Biochemist: The target is fructose-6-phosphate aldolase, possibly just one domain of it: MGNFIIIKKMDFMYIIKVKGKAKIPDYIQIRDENFVLVAYFRADRPMKNVEKFGLDGKEEALEALIKELPFGKLQKLEL

The starting design is a 68-residue minibinder: DILLEMIKRFIEGVERGELTNEGLFFVAIYLQIQGLPPTEEEVIKLAKKMTKEEAKKIAEKVMKYLND

Predicted complex (target, then binder):
């Protein structure tokens, strides 16, 4: 199989929204099932390169999920 | 609780002198709550030099912040 998507072998990912302090904004961390960092970005900026971690076509769903995420709770990413 | 399991793995990794994904997670959040940019370079710098006691304090501060 020559498809790079298959090589990820990820069962699921984790997501957490971390509340910012002072001049540091809120951030999102997405990590794989082994807690390897998949993506790390400001919660208030649209994700544009989601294909890099297997979320092609789910940009709007991800953005909506992020708006509703509770702060400080590490949970499975479900889109 | 998954965060409690991650703390355990973080502390055990520090005891072995090992840089773990769980450690990078807590250190990144720690830098963020200290008002510092949580860049990969700064996260790795701190993670490489911290003691077990520092790691426990970092985990405690992060958990308090996340639960606040």
């Amino acid at each position: 199989m020559g498809n790079f998507i298959i090589i990820k072998k990820m069962d699921f990912m984790y997501i957490i929204k971390v509340k910012g302090k002072a001049k540091i904004p809120d951030y999102i961390q997405i990590r794989d099932e082994n807690f390897v960092l998949v993506a790390y970005f400001r919660a208030d900026r649209p994700m544009k390169n989601v294909e890099k971690f297997g979320l092609d076509g789910k940009e709007e769903a991800l953005e909506a999920l992020i708006k509703e995420l509770p702060f400080g709770k590490l949970q499975k990413l479900e889109l | 609780d998954i965060l409690l399991e991650m703390i355990k793995r973080f502390i055990e990794g520090v005891e072995r002198g090992e840089l773990t994904n769980e450690g990078l997670f807590f250190v990144a959040i720690y830098l963020q709550i200290q008002g510092l940019p949580p860049t990969e370079e700064e996260v790795i710098k701190l993670a490489k030099k911290m003691t077990k006691e520092e790691a426990k304090k970092i985990a405690e501060k992060v958990m308090k912040y996340l639960n606040d």

How does it sit?

Structural biologist: Its second helix lies across the target's strands. Binder N21 rests on target F35 and V36, F25 on target I16, Q29 and R31, and I29 on target V18, while Q32 hydrogen-bonds to the target backbone at V18 and P25. Helices 1 and 4 and a loop add flanking contacts. All structures and effects here come from comparing computed models, not from measurements.

Biochemist: True or false: with I2->M and I29->Y, the binder is predicted to bind less well than at the start.

Structural biologist: True, so both are dropped. Binder I2 lay against target Y14, F35 and L74, and I29 against target V18. The variant cannot be placed reliably. Tyrosine may be too bulky beside V18, but either substitution could be responsible.

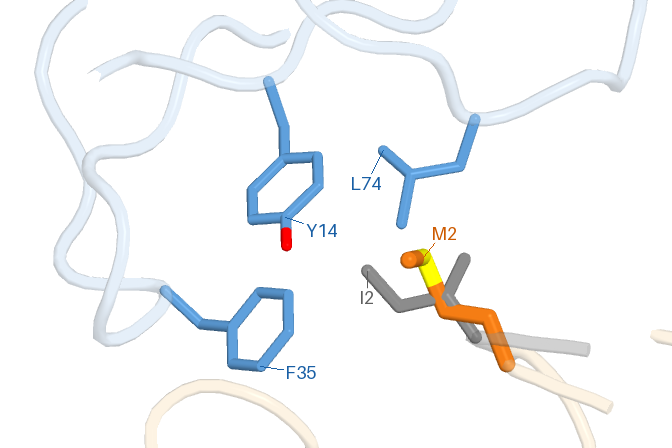
I2->M on the earlier pose near target Y14, F35 and L74, with the old side chain gray, the new orange and target residues blue. Each close-up shows one of several predicted models, with close polar atoms joined by dashes; only those that persist from model to model count as bonds in the text.

Biochemist: After A28->S and I33->R, does the binder attach better?

Structural biologist: Yes, far better in the prediction, and this becomes the working design. Both helix 2 positions previously only grazed the target. Now S28 hydrogen-bonds to target Q29, and R33 to the backbone of target K19. A small hydroxyl and a long donor seem to reach partners that nonpolar side chains could not satisfy, though their shares are unknown. Binder Y65 also gains a bond to the backbone of target G72.

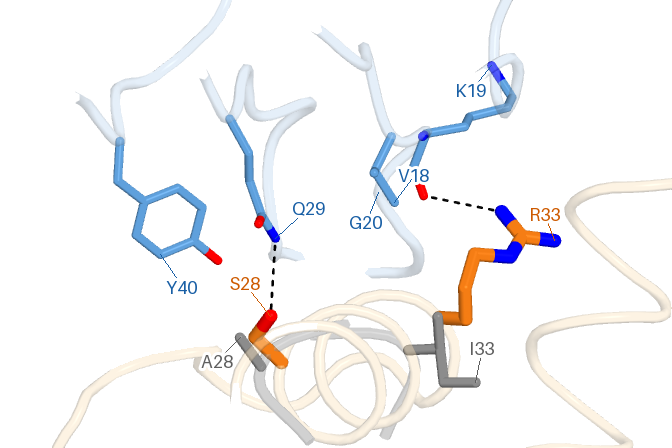
A28->S and I33->R with target V18, K19, G20, Q29 and Y40.

Biochemist: Good or bad for binding: L36->F?

Structural biologist: Good, as modelled, and it is carried forward. This loop residue merely trades a glancing contact with target I24 for one with Y27, which explains little. The benefit may lie elsewhere, as binder I2 and M6 settle against target L74.

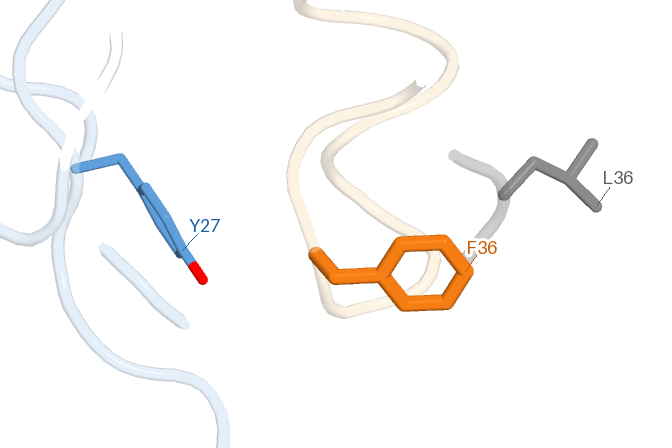
L36->F near target Y27, with the old binder laid onto the new pose.

Biochemist: Is the variant with I7->V, L24->Y, F36->L and D68->Q an improvement or a regression?

Structural biologist: A predicted improvement, so all four stay, returning position 36 to leucine. Binder positions 7 and 68 have no lasting target contact, Y24 only brushes target R31 and L37, and L36 brushes target I24. Elsewhere, binder F25 gains packing with target F35, and S28 with target Y40. No single substitution can take the credit.

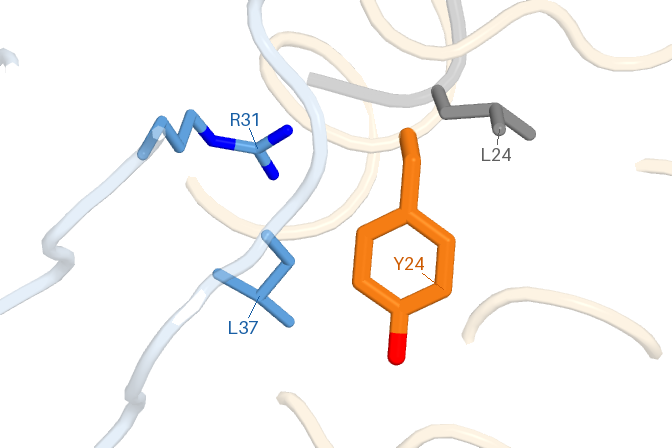
L24->Y beside target R31 and L37.

Biochemist: Do M6->S, F25->Y, P38->D and L66->I strengthen the binder's hold?

Structural biologist: No, predicted binding gets far weaker, and the working design stands. All four original residues supplied packing, including M6 on target F35 and L74, and P38 on target Y27 and Y40. Adding polarity there plausibly hurts, but the variant has no dependable pose to inspect.

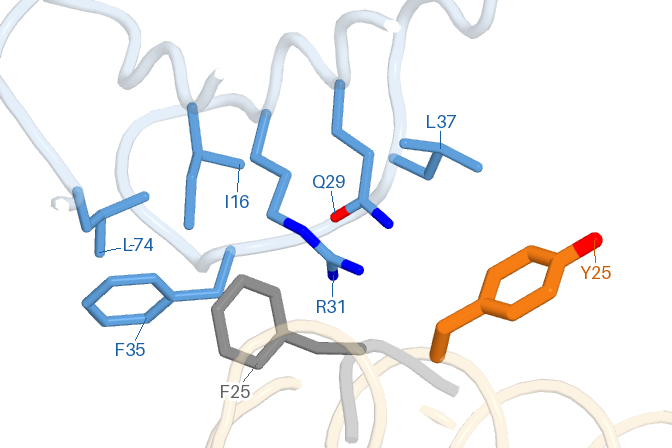
F25->Y among target I16, Q29, R31 and F35.

Biochemist: Should I expect I2->T and P38->S to leave binding intact, or change it?

Structural biologist: Expect a large change for the worse, so neither is kept. Binder position 2 loses touch with target Y14. S38 hydrogen-bonds to target Y40 but gives up proline's packing against that ring and target Y27. The new bonds apparently cannot repay the lost nonpolar contact.

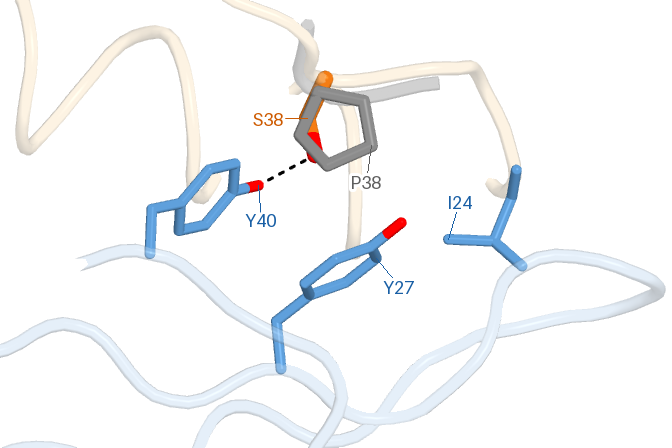
P38->S with target I24, Y27 and Y40.

Biochemist: True or false: with F25->M, I29->L, R33->Q and L66->D, binding falls short of the working design's.

Structural biologist: True, by a wide predicted margin, and the set is discarded. Binder I29 and R33 both covered target V18, and L66 lay on target G72. No trustworthy placement emerges now. Glutamine may lack arginine's reach, and aspartate may be costly to bury, but these causes are not separated.

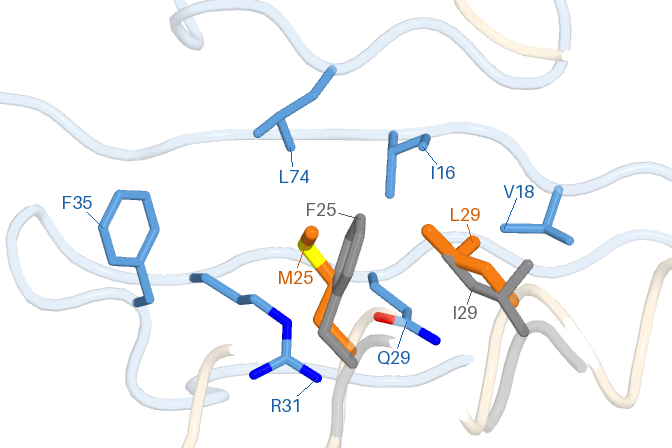
F25->M and I29->L near target I16, V18, R31 and F35.

Biochemist: Could you say whether the binder attaches better after F25->Y, I29->D, L36->M and P37->T?

Structural biologist: No, it is predicted to attach far less well, and nothing carries over. Binder I29 sat on target V18 and P37 on target I24, whereas the variant's position is uncertain. A carboxylate facing valine would shed water without gaining a partner, making D29 one reasonable suspect.

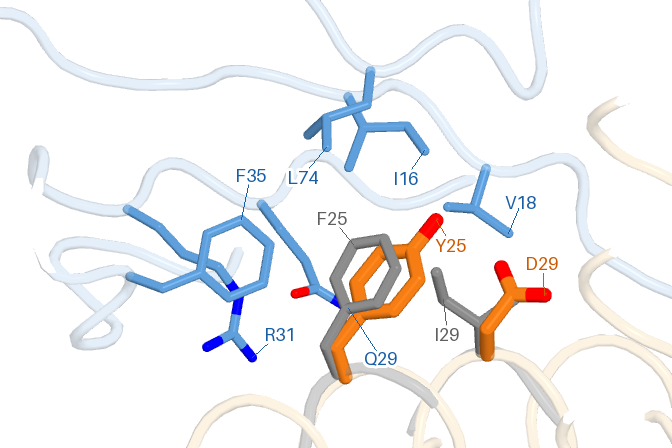
F25->Y and I29->D on the earlier pose, near target I16, V18, R31 and F35.

Biochemist: Good or bad for binding: L3->E, F25->V, S28->T and L66->I?

Structural biologist: Very bad, by the prediction, so they are set aside. Binder V25 still meets target R31 and F35 but misses I16. T28 keeps the bond to target Q29 and adds one to R31, while E3 and I66 only skim the target. The shorter side chain at 25 may matter, though this step does not isolate it.

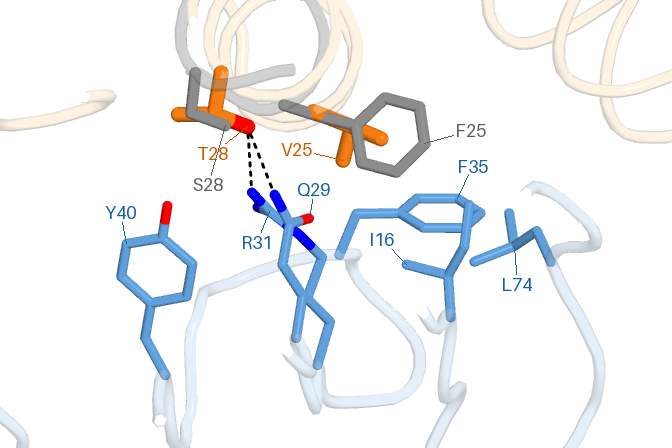
F25->V and S28->T with target I16, Q29, R31, F35 and Y40.

Biochemist: Is F25->V alone an improvement or a regression?

Structural biologist: A large regression in modelled binding, so phenylalanine stays. Its ring spanned target I16, R31 and F35, while valine reaches only R31. This substitution suffices to do the damage, probably because a short, branched side chain cannot cover so broad a patch.

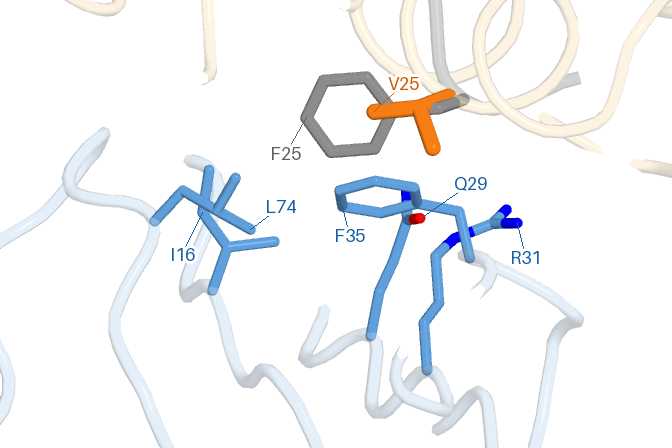
F25->V facing target I16, R31 and F35.

Biochemist: Do N21->V and P38->N strengthen the hold on the target?

Structural biologist: No, computed binding weakens sharply, and both are rejected. Binder N21 fitted against target F35 and V36, and P38 against target Y27 and Y40. Both sites change at once, and without a credible pose I cannot divide the blame.

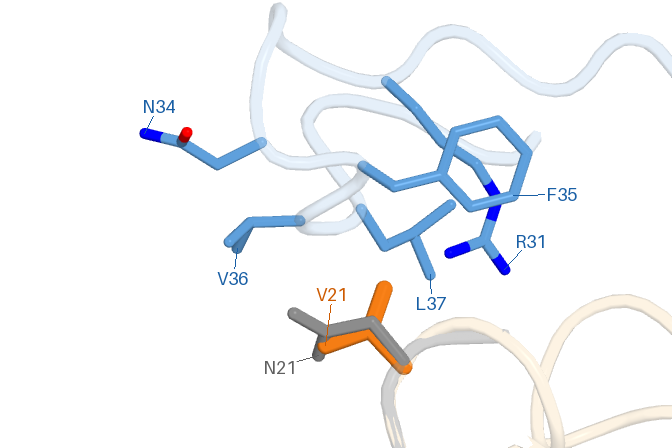
N21->V on the earlier pose, beside target R31, N34, F35 and V36.

Biochemist: Should I expect N21->Y and F25->N to leave binding intact, or change it?

Structural biologist: Expect it to become much worse, leaving the working design unchanged. The model finds no convincing arrangement. A large ring may crowd target F35 and V36, where binder N21 sat, while a small amide at 25 would poorly replace the ring covering target I16.

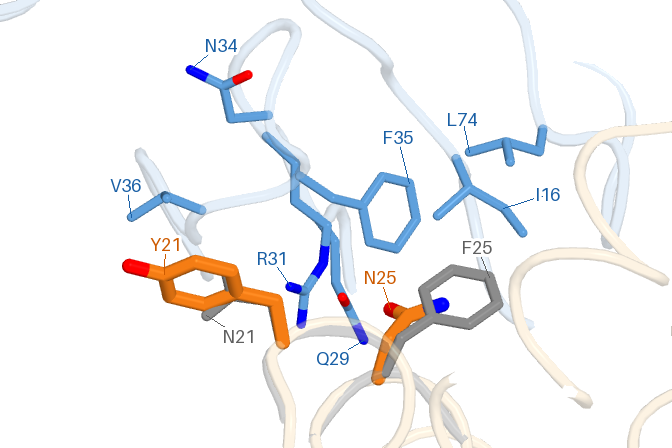
N21->Y and F25->N on the earlier pose, near target I16, R31, F35 and V36.

Biochemist: True or false: with Q32->H and Q34->N, the binder no longer binds as well.

Structural biologist: True, predicted binding is far poorer, and neither stays. Binder Q32 bonded to the target backbone at both V18 and P25. Histidine still packs there but keeps only the P25 bond, suggesting that glutamine's flexible amide suits this bridge. Binder position 34 barely reaches target K21 either way.

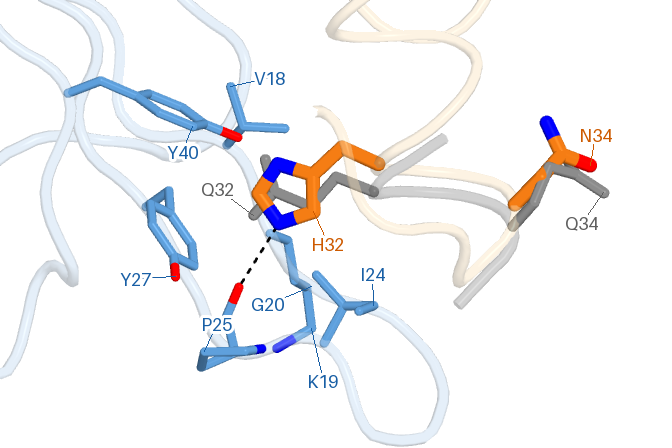
Q32->H and Q34->N with target V18, G20, I24, P25 and Y27.

Biochemist: After N21->L, does the binder attach better than before?

Structural biologist: No, far less well in the model, so asparagine remains. It nestled against target F35 and V36, and replacing it alone leaves no reliable pose. Since leucine is roughly similar in size, I infer that the amide's polarity or shape matters, which also fits the valine and tyrosine variants.

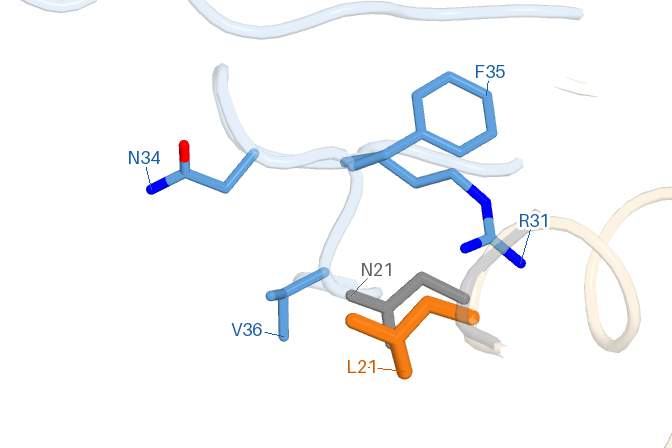
N21->L on the earlier pose, by target R31, N34, F35 and V36.

Biochemist: Good or bad for binding: F25->M?

Structural biologist: Neither, as predicted binding is about the same, and the working design keeps F25. Methionine retains target R31 and exchanges I16 and F35 for target L74. A long, flexible nonpolar chain can apparently stand in for the ring where valine cannot.

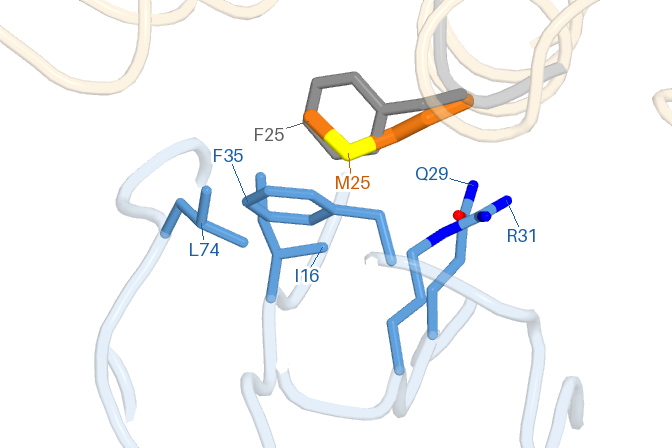
F25->M among target I16, R31, F35 and L74.

Biochemist: Is the variant with L36->Q and Y65->R an improvement or a regression?

Structural biologist: A severe predicted regression, and it is dropped. Binder Y65 bonded to the target backbone at K19 and G72, whereas arginine makes no stable contact. The pose shifts, and binder F25 leaves target I16. Binder position 36 is marginal before and after, so losing the tyrosine is the likelier cause.

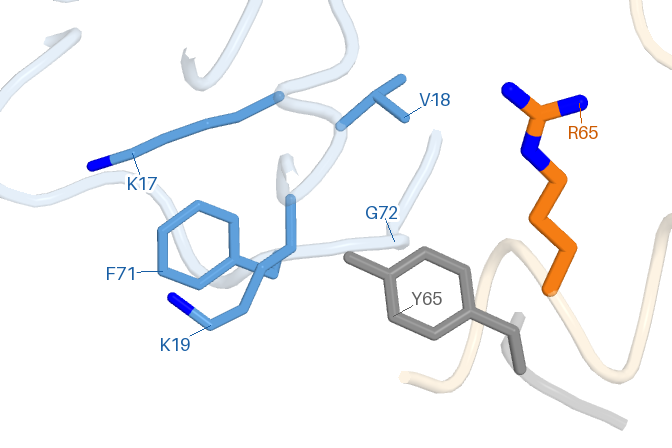
Y65->R near target V18, K19, F71 and G72.

Biochemist: Do L19->P and V43->A strengthen the binder's hold?

Structural biologist: Yes, modelled binding strengthens, and both join the working design. Neither position steadily touches the target, so the contacts offer no direct explanation. Proline might stiffen the loop before helix 2, but the helix 3 alanine could also contribute. Binder F25 gains target L74 and P38 gains target I24, while the backbone bond from binder N21 to target R31 is lost.

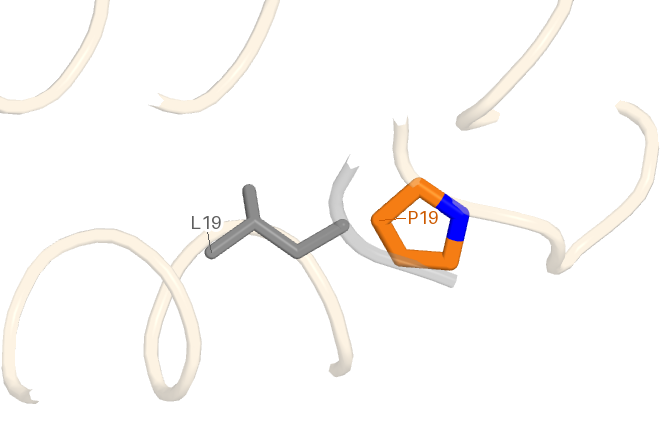
L19->P, with no target residue close enough to be drawn.

Biochemist: Should I expect S28->Q and Q32->M to leave binding intact, or change it?

Structural biologist: Expect a steep decline, so neither is adopted. Binder Q28 bonds to target R31 instead of Q29, and binder E40 loses its salt bridge to R31, perhaps through competition. M32 packs broadly and makes a backbone bond with target K21, but its side chain cannot reproduce glutamine's bonds to target V18 and P25.

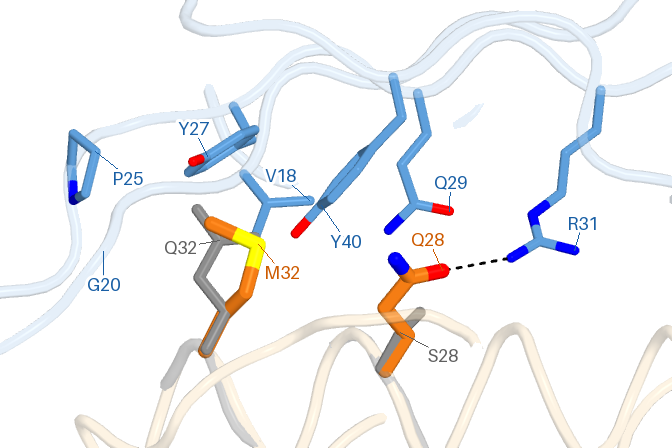
S28->Q and Q32->M with target V18, P25, Y27, Q29, R31 and Y40.

Biochemist: Which design comes out best overall?

Structural biologist: The one carrying I7->V, L19->P, L24->Y, A28->S, I33->R, V43->A and D68->Q. It has a confidently modelled interface and is predicted to bind far better than the start: DILLEMVKRFIEGVERGEPTNEGYFFVSIYLQRQGLPPTEEEAIKLAKKMTKEEAKKIAEKVMKYLNQ

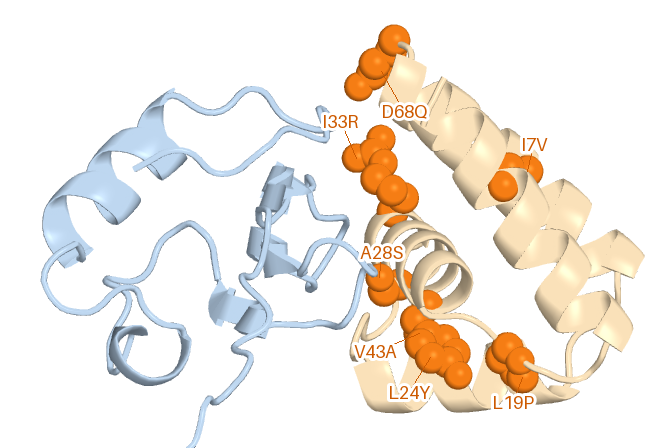
The whole final complex, with the target pale blue, the binder pale orange and side chains that differ from the start as orange spheres.

Biochemist: What does this target want from a binder?

Structural biologist: The predictions favor a second helix that combines nonpolar packing with hydrogen bonds to the target's backbone. Single substitutions give the firmest lessons: asparagine at binder position 21, beside target F35 and V36, and phenylalanine or methionine at 25, over target R31 and its nonpolar neighbours.

Grouped substitutions suggest the rest: serine at 28 for target Q29, isoleucine at 29 for target V18, and glutamine at 32, arginine at 33 and tyrosine at 65 for the target backbone. Around these, binder I2, M6, P38 and L66 supply packing, and E40 pairs with target R31.

The predictions disfavor leucine at 21, valine at 25, and combinations that put polar groups on the packing sites or remove the side chains bonding to the target's backbone.